# Design review: a nanobody against an Aphanomyces PX domain-containing protein

Target, a PX domain-containing protein from Aphanomyces: MQLPLVSVPCSPIVDMPHHPVKDITSITDATCCVRGTCLSKSYHGLFPSVEIGFDIRVEHPSDSWVVRCTLRDVDTLHHNLRQNISDRSFHEDISRLLCPKLPLFHRRDMLVIKGLCVDLDHYVDELVKLCHRFTTKKRTADTDTVLVEGYLRAFLTANATTPI

Starting nanobody, numbered sequentially along the chain: QVQLVETGGGLVQPGGSLRLSCTASGFNFEYYAMHWVRQAPGKGLEWLSSIGAILPKPSYADSVKGRFTISRDNAKNTLYLQMNSLQPDDTAVYFCARSASPFQEDDMAYWGQGTQVTVSS

Folding the sequences together gives this model.
Amino acid sequence: MQLPLVSVPCSPIVDMPHHPVKDITSITDATCCVRGTCLSKSYHGLFPSVEIGFDIRVEHPSDSWVVRCTLRDVDTLHHNLRQNISDRSFHEDISRLLCPKLPLFHRRDMLVIKGLCVDLDHYVDELVKLCHRFTTKKRTADTDTVLVEGYLRAFLTANATTPI
Amino acid sequence: QVQLVETGGGLVQPGGSLRLSCTASGFNFEYYAMHWVRQAPGKGLEWLSSIGAILPKPSYADSVKGRFTISRDNAKNTLYLQMNSLQPDDTAVYFCARSASPFQEDDMAYWGQGTQVTVSS
């Protein structure tokens, strides 16, 4: 007997108001929490599809907003940080983070979705802390620092929307 | 709303040059990979070139390598394609496209209306 739960607690696909995030000196000062799920339009090459998105509330001393991401986005961010940051200590630290993955089965099960929200919430919190420690240890910005800040900023601000 | 508007197409003689522009609005342009794609009359879509966001490394299809140069100006929210040594088989409608997300660079989600390039004597 399959134990699918009835509904995914997702918002419909809705265009949210754009939130231009400006004048942030370091995104690593932000704190994040996963606030819910949504339906997110996705593309595999030229073919549109729909997958589960996650809404992350971002709190920065100067502003707050919401971003939407999928676990594919999180996986790519994790990979980019592992591959493109040359610092060995950072590579070891990022490799220890447990990047949440969609399971092969029961992807729409409410308990599975809630578990992914918890895992993603923990992952993003730890990622921001790791990036903060890394960028604040450096006396001067170097290539690695610029890339870490750039990747995290792209993830947390590119699709920023105004909280409702 | 995401909008992409291509300009700079036109009629040019073989061996000539054109520079295409794609002006973007409704999103944070600097964080997305951008692409140029063309469609010749009666043909399918042909990918030409891409430029990344964080690592703004250009890439090119073999058919245009050495003749076309992709670039971007994040301050002006504009993507460019410099096309040199144009030949009649470069005749097509040229589209710019934006990646689906900052991290799914090859998933082209949003397209402009296209601009016509015609290369003929």

All structures and outcomes here are computed predictions, and none has been measured in an experiment.

## Step 1: Glutamine 104 to tyrosine

In the binder's CDR3, Gln104 rests against target Arg72 and hydrogen-bonds to its backbone and side chain, as well as to Asp73 and Thr76. Changing it to tyrosine ranks far lower than the starting design, which remains the parent. No reliable pose emerges, probably because a rigid ring cannot reproduce the amide's network of hydrogen bonds.

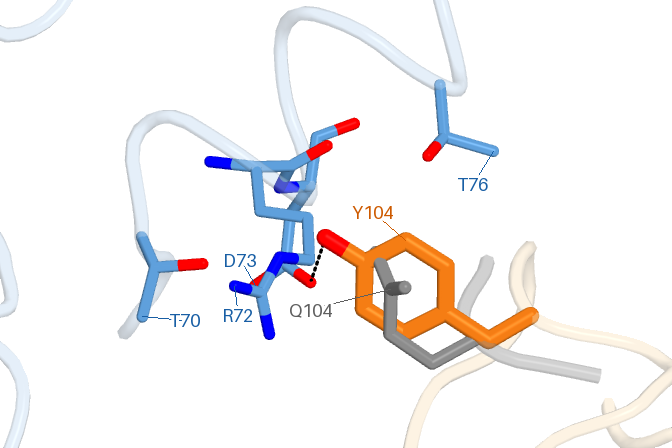
Glutamine 104 to tyrosine beside target Arg72, Asp73 and Thr76, with the old side chain gray, the new one orange and target residues blue. These views use one predicted model apiece and draw its polar contacts as dashes; the description keeps to bonds found in a majority of the models.

## Step 2: Asparagine 28 to phenylalanine, glutamine 104 to arginine

Binder Asn28, in CDR1, hydrogen-bonds to the backbone of target Thr157 and Ala158, while Gln104 engages the target's Arg72 helix. The pair of edits ranks far lower, and the binder cannot be placed with confidence. Arginine may be repelled by target Arg72, though either edit could be responsible.

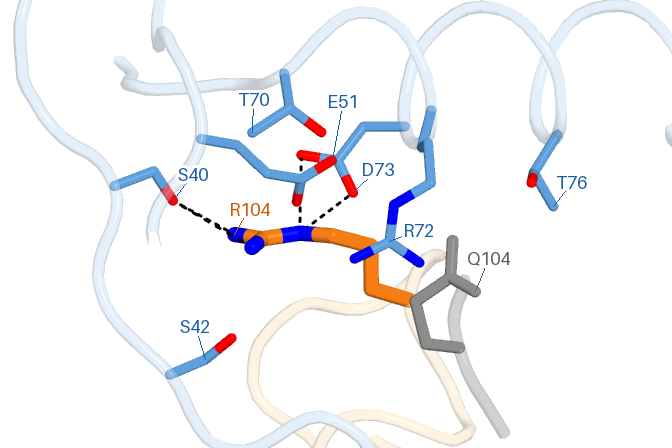
Glutamine 104 to arginine, with target Glu51, Arg72, Asp73 and Thr76.

## Step 3: Phenylalanine 103 to tyrosine

Phe103 of CDR3 nestles among the target's helical residues Thr76, Leu77, Tyr151, Ala154 and Phe155. With tyrosine here, the design ranks far lower and has no dependable pose. The only addition is a hydroxyl, which suggests that this mostly hydrophobic pocket lacks room or a suitable partner for it.

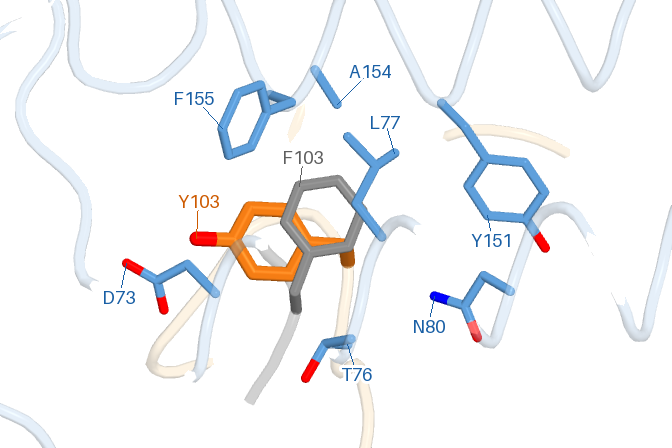
Phenylalanine 103 to tyrosine among target Thr76, Leu77, Tyr151, Ala154 and Phe155.

## Step 4: Asparagine 28 to methionine, tyrosine 32 to asparagine

Both original CDR1 residues lie against target Ala158, and binder Tyr32 also hydrogen-bonds to target Asn159. This variant ranks far below the parent, with its placement unresolved. Losing the aromatic ring is a plausible cause, but the methionine may contribute.

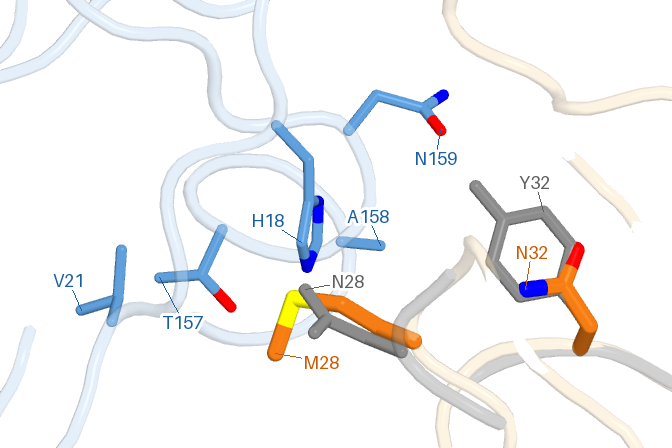
Asparagine 28 to methionine and tyrosine 32 to asparagine, overlaid on the parent's pose near target Thr157, Ala158 and Asn159.

## Step 5: Alanine 100 to valine, serine 101 to histidine

Within CDR3, Ala100 grazes target Tyr43 and Ser101 hydrogen-bonds to target Asp73. Enlarging both ranks far lower and yields no convincing complex. The loop may need small residues to sit this close to the target.

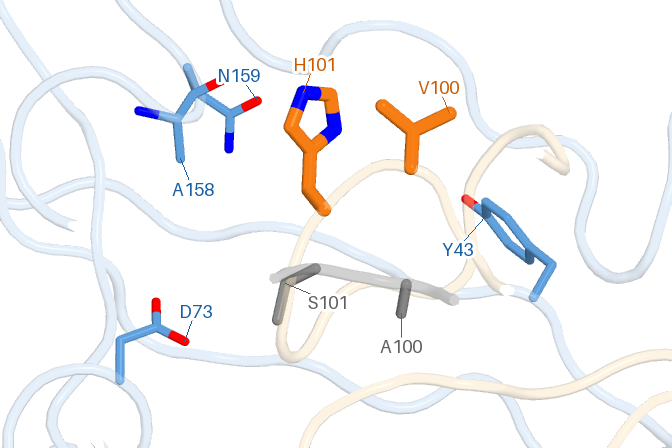
Alanine 100 to valine and serine 101 to histidine, with target Tyr43, Asp73, Ala158 and Asn159.

## Step 6: Phenylalanine 27 to tyrosine, aspartate 107 to leucine

Phe27 in CDR1 only brushes target His18. Asp107 in CDR3 forms a salt bridge with target Arg72, leans on Tyr43 and His44, and hydrogen-bonds to the Gly45 backbone. The result ranks far lower, without a trustworthy pose. Leucine cannot pair with arginine, making the lost charge the likelier cause, although it is not isolated.

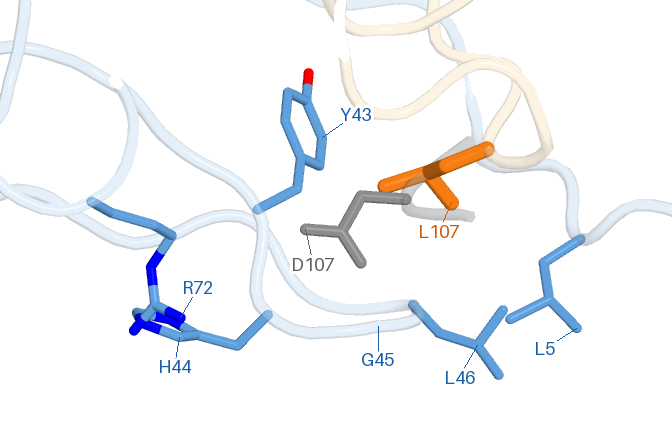
Aspartate 107 to leucine beside target Tyr43, His44, Gly45 and Arg72.

## Step 7: Glutamine 104 to arginine, aspartate 107 to glutamate

Binder Gln104 and Asp107 both hold target Arg72, through hydrogen bonds and a salt bridge respectively. Together the edits rank far lower, and the binding mode is uncertain. Glutamate preserves the negative charge, so suspicion falls mainly on the arginine, which this variant shares with step 2.

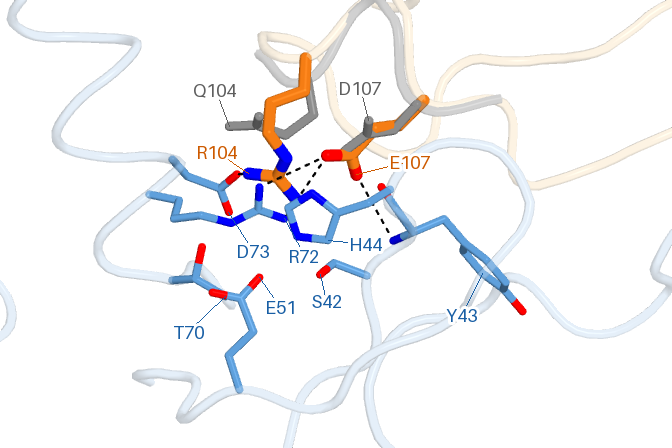
Glutamine 104 to arginine and aspartate 107 to glutamate, with target Tyr43, His44, Arg72 and Asp73.

## Step 8: Phenylalanine 27 to valine, methionine 108 to threonine

Binder Phe27 has marginal contact with target His18. Met108 in CDR3 lies against target Leu46 and shares a backbone hydrogen bond with Gly45. The design ranks far lower and finds no clear pose. Two smaller, beta-branched side chains might disturb the shape of the loops, but the contacts do not settle the cause.

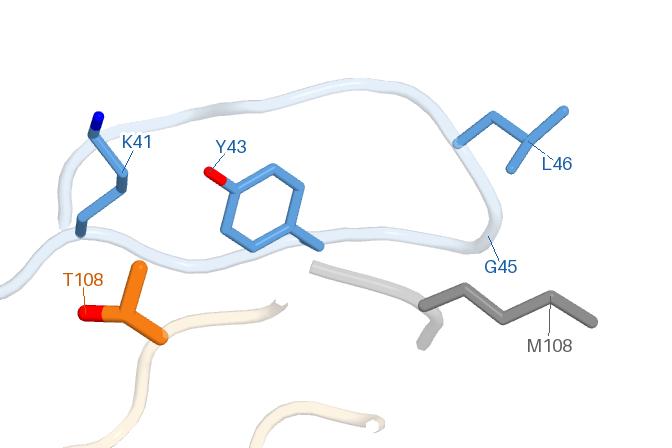
Methionine 108 to threonine, overlaid on the parent's pose near target Tyr43, Gly45 and Leu46.

## Step 9: Asparagine 28 to serine, leucine 55 to isoleucine

Binder Asn28 bonds to the target backbone at Thr157 and Ala158, while Leu55 in CDR2 skims target Asn84, Leu147 and Tyr151. This combination ranks higher and becomes the parent.

Ile55 now packs against target Asn84, and Ser28 keeps only faint contact with target His18 and Ala158. The asparagine's hydrogen bonds therefore appear dispensable. Better CDR2 packing may explain the gain, but neither edit is tested alone.

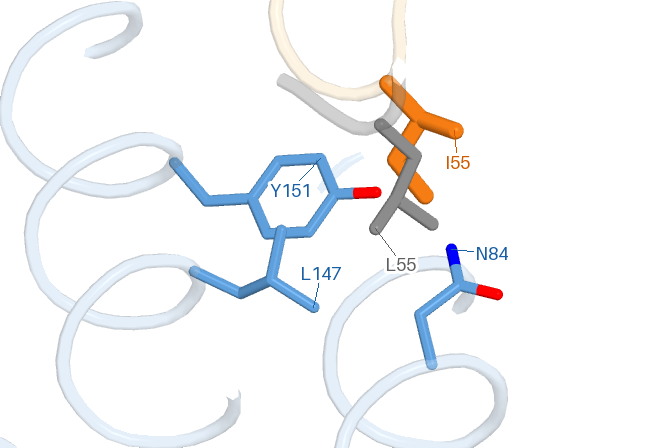
Leucine 55 to isoleucine, with target Asn84, Leu147 and Tyr151.

## Step 10: Tyrosine 32 to leucine, serine 101 to asparagine

In the new parent, Tyr32 rests on target Ala158 and hydrogen-bonds to its backbone, and Ser101 bonds to target Asp73. Replacing both ranks far lower.

Asn101 retains the bond to Asp73, but Leu32 hardly reaches Ala158. The pose shifts, and binder Asp107 loses its contacts with target His44 and Gly45. Poorer packing at 32 or extra bulk at 101 could be displacing the binder.

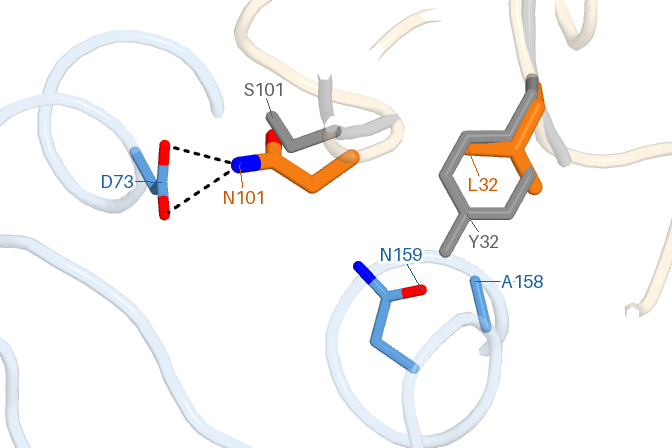
Tyrosine 32 to leucine and serine 101 to asparagine near target Asp73, Ala158 and Asn159.

## Step 11: Tyrosine 32 to phenylalanine, aspartate 107 to glutamate

Binder Tyr32 contacts target Ala158, while Asp107 links target Arg72 with the stretch from Tyr43 to Gly45. The variant ranks higher, and both edits are carried forward.

Phe32 still packs against Ala158, and Glu107 keeps the salt bridge and the contacts with Tyr43 and His44. The hydrogen bonds to the target backbone at Ala158 and Gly45 disappear, including the one from binder Met108. Binder Phe103 and Trp111 also lose their packing on target Tyr151 and Leu46, respectively. The ring and the charge seem to be what matters, though the contacts do not explain the improvement.

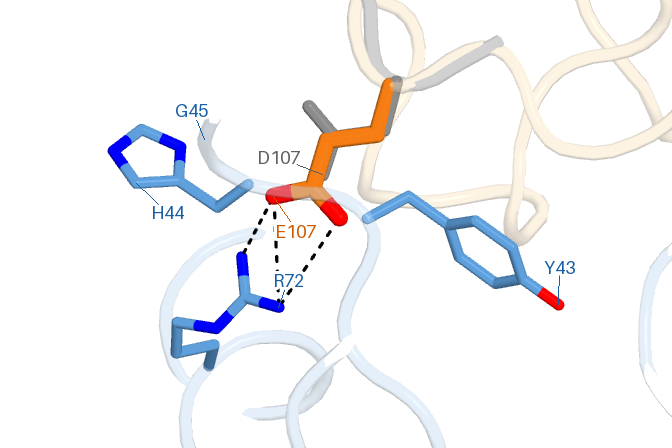
Aspartate 107 to glutamate beside target Tyr43, His44, Gly45 and Arg72.

## Step 12: Glutamine 104 to alanine

The parent's Gln104 hydrogen-bonds to target Arg72 and Asp73. Trimming it to alanine ranks far lower. Ala104 makes no lasting contact, and binder Pro102 and Phe103 lose their packing on target Ala158 and Asp73, respectively. Since both a larger and a smaller replacement fare badly, the glutamine's bonds probably help anchor the loop.

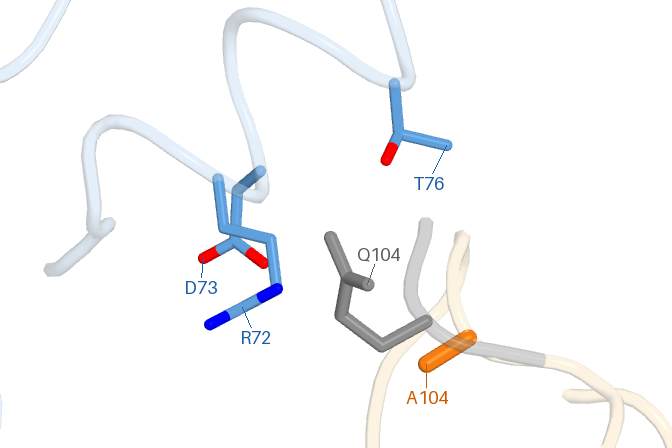
Glutamine 104 to alanine, with target Arg72, Asp73 and Thr76.

## Step 13: Aspartate 106 to arginine

Asp106 in CDR3 has no persistent contact with the target. Reversing its charge ranks higher, and this design becomes the parent. Arg106 has no steady partner either, but neighboring Glu107 gains a hydrogen bond to the backbone of target His44. The benefit is presumably indirect, through loop shape or overall charge.

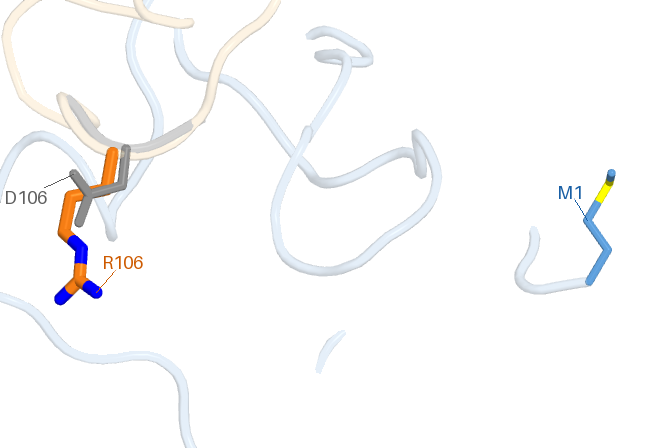
Aspartate 106 to arginine, with target Met1.

## Step 14: Proline 102 to methionine

Pro102 in CDR3 lightly touches target Ala154, Ala158 and Asn159. Methionine in its place ranks far lower, leaving no credible pose. Proline restricts the backbone, so it may serve to position binder Phe103 and Gln104; the longer side chain could also crowd the target.

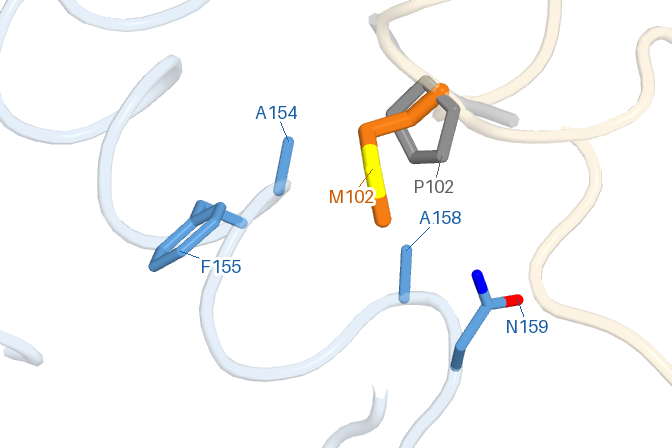
Proline 102 to methionine near target Ala154, Phe155, Ala158 and Asn159.

## Step 15: Isoleucine 54 to phenylalanine, serine 101 to aspartate

Ile54 in CDR2 sits against a target helix at Gly150 and Tyr151, and binder Ser101 bonds to target Asp73. Against the parent, this pair ranks far lower and cannot be reliably positioned. Aspartate would likely repel Asp73, and phenylalanine may be too bulky for the helix surface, but their effects cannot be separated.

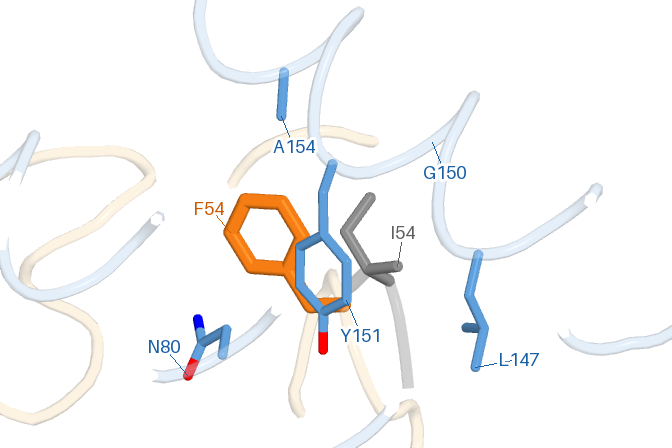
Isoleucine 54 to phenylalanine, overlaid on the parent's pose near target Leu147, Gly150, Tyr151 and Ala154.

## The best design and what the target favors

The design from step 13 is the best overall: QVQLVETGGGLVQPGGSLRLSCTASGFSFEYFAMHWVRQAPGKGLEWLSSIGAIIPKPSYADSVKGRFTISRDNAKNTLYLQMNSLQPDDTAVYFCARSASPFQEREMAYWGQGTQVTVSS

It ranks far higher than the start and has a confidently predicted interface. It carries Ser28 and Ile55 from step 9, Phe32 and Glu107 from step 11, and Arg106 from step 13.

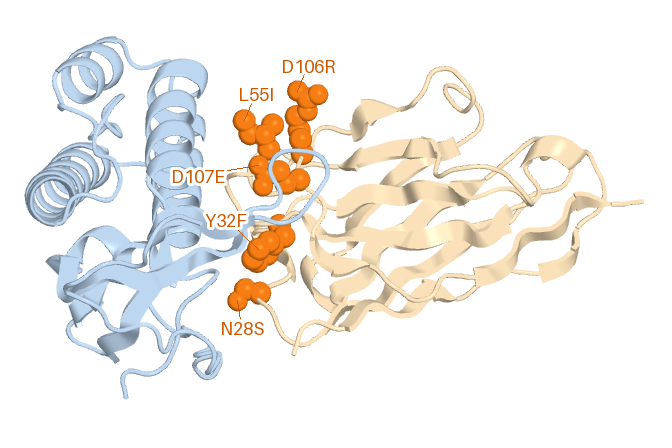
The final complex, with the target pale blue, the binder pale orange and side chains that differ from the start as orange spheres.

The predictions favor an interface carried by CDR3. Single edits give the clearest support to binder Pro102, to Phe103 in the pocket formed by target Leu77, Ala154 and Phe155, and to Gln104 bonding with target Arg72 and Asp73. They also favor arginine over aspartate at binder position 106.

Paired edits suggest, less firmly, small residues at binder positions 100 and 101 and an acidic side chain at 107 facing target Arg72. Around that core, the preferred design sets aromatic Tyr31 and Phe32 against target Ala158, Ile54 against target Gly150 and Tyr151, and Ile55 against target Asn84.

The predictions disfavor methionine at binder position 102, a hydroxyl on the ring at 103, and every replacement tried at 104. Losing the ring at 32, adding bulk or negative charge at 101, and removing the acid at 107 also look unfavorable, though each occurs only alongside another edit.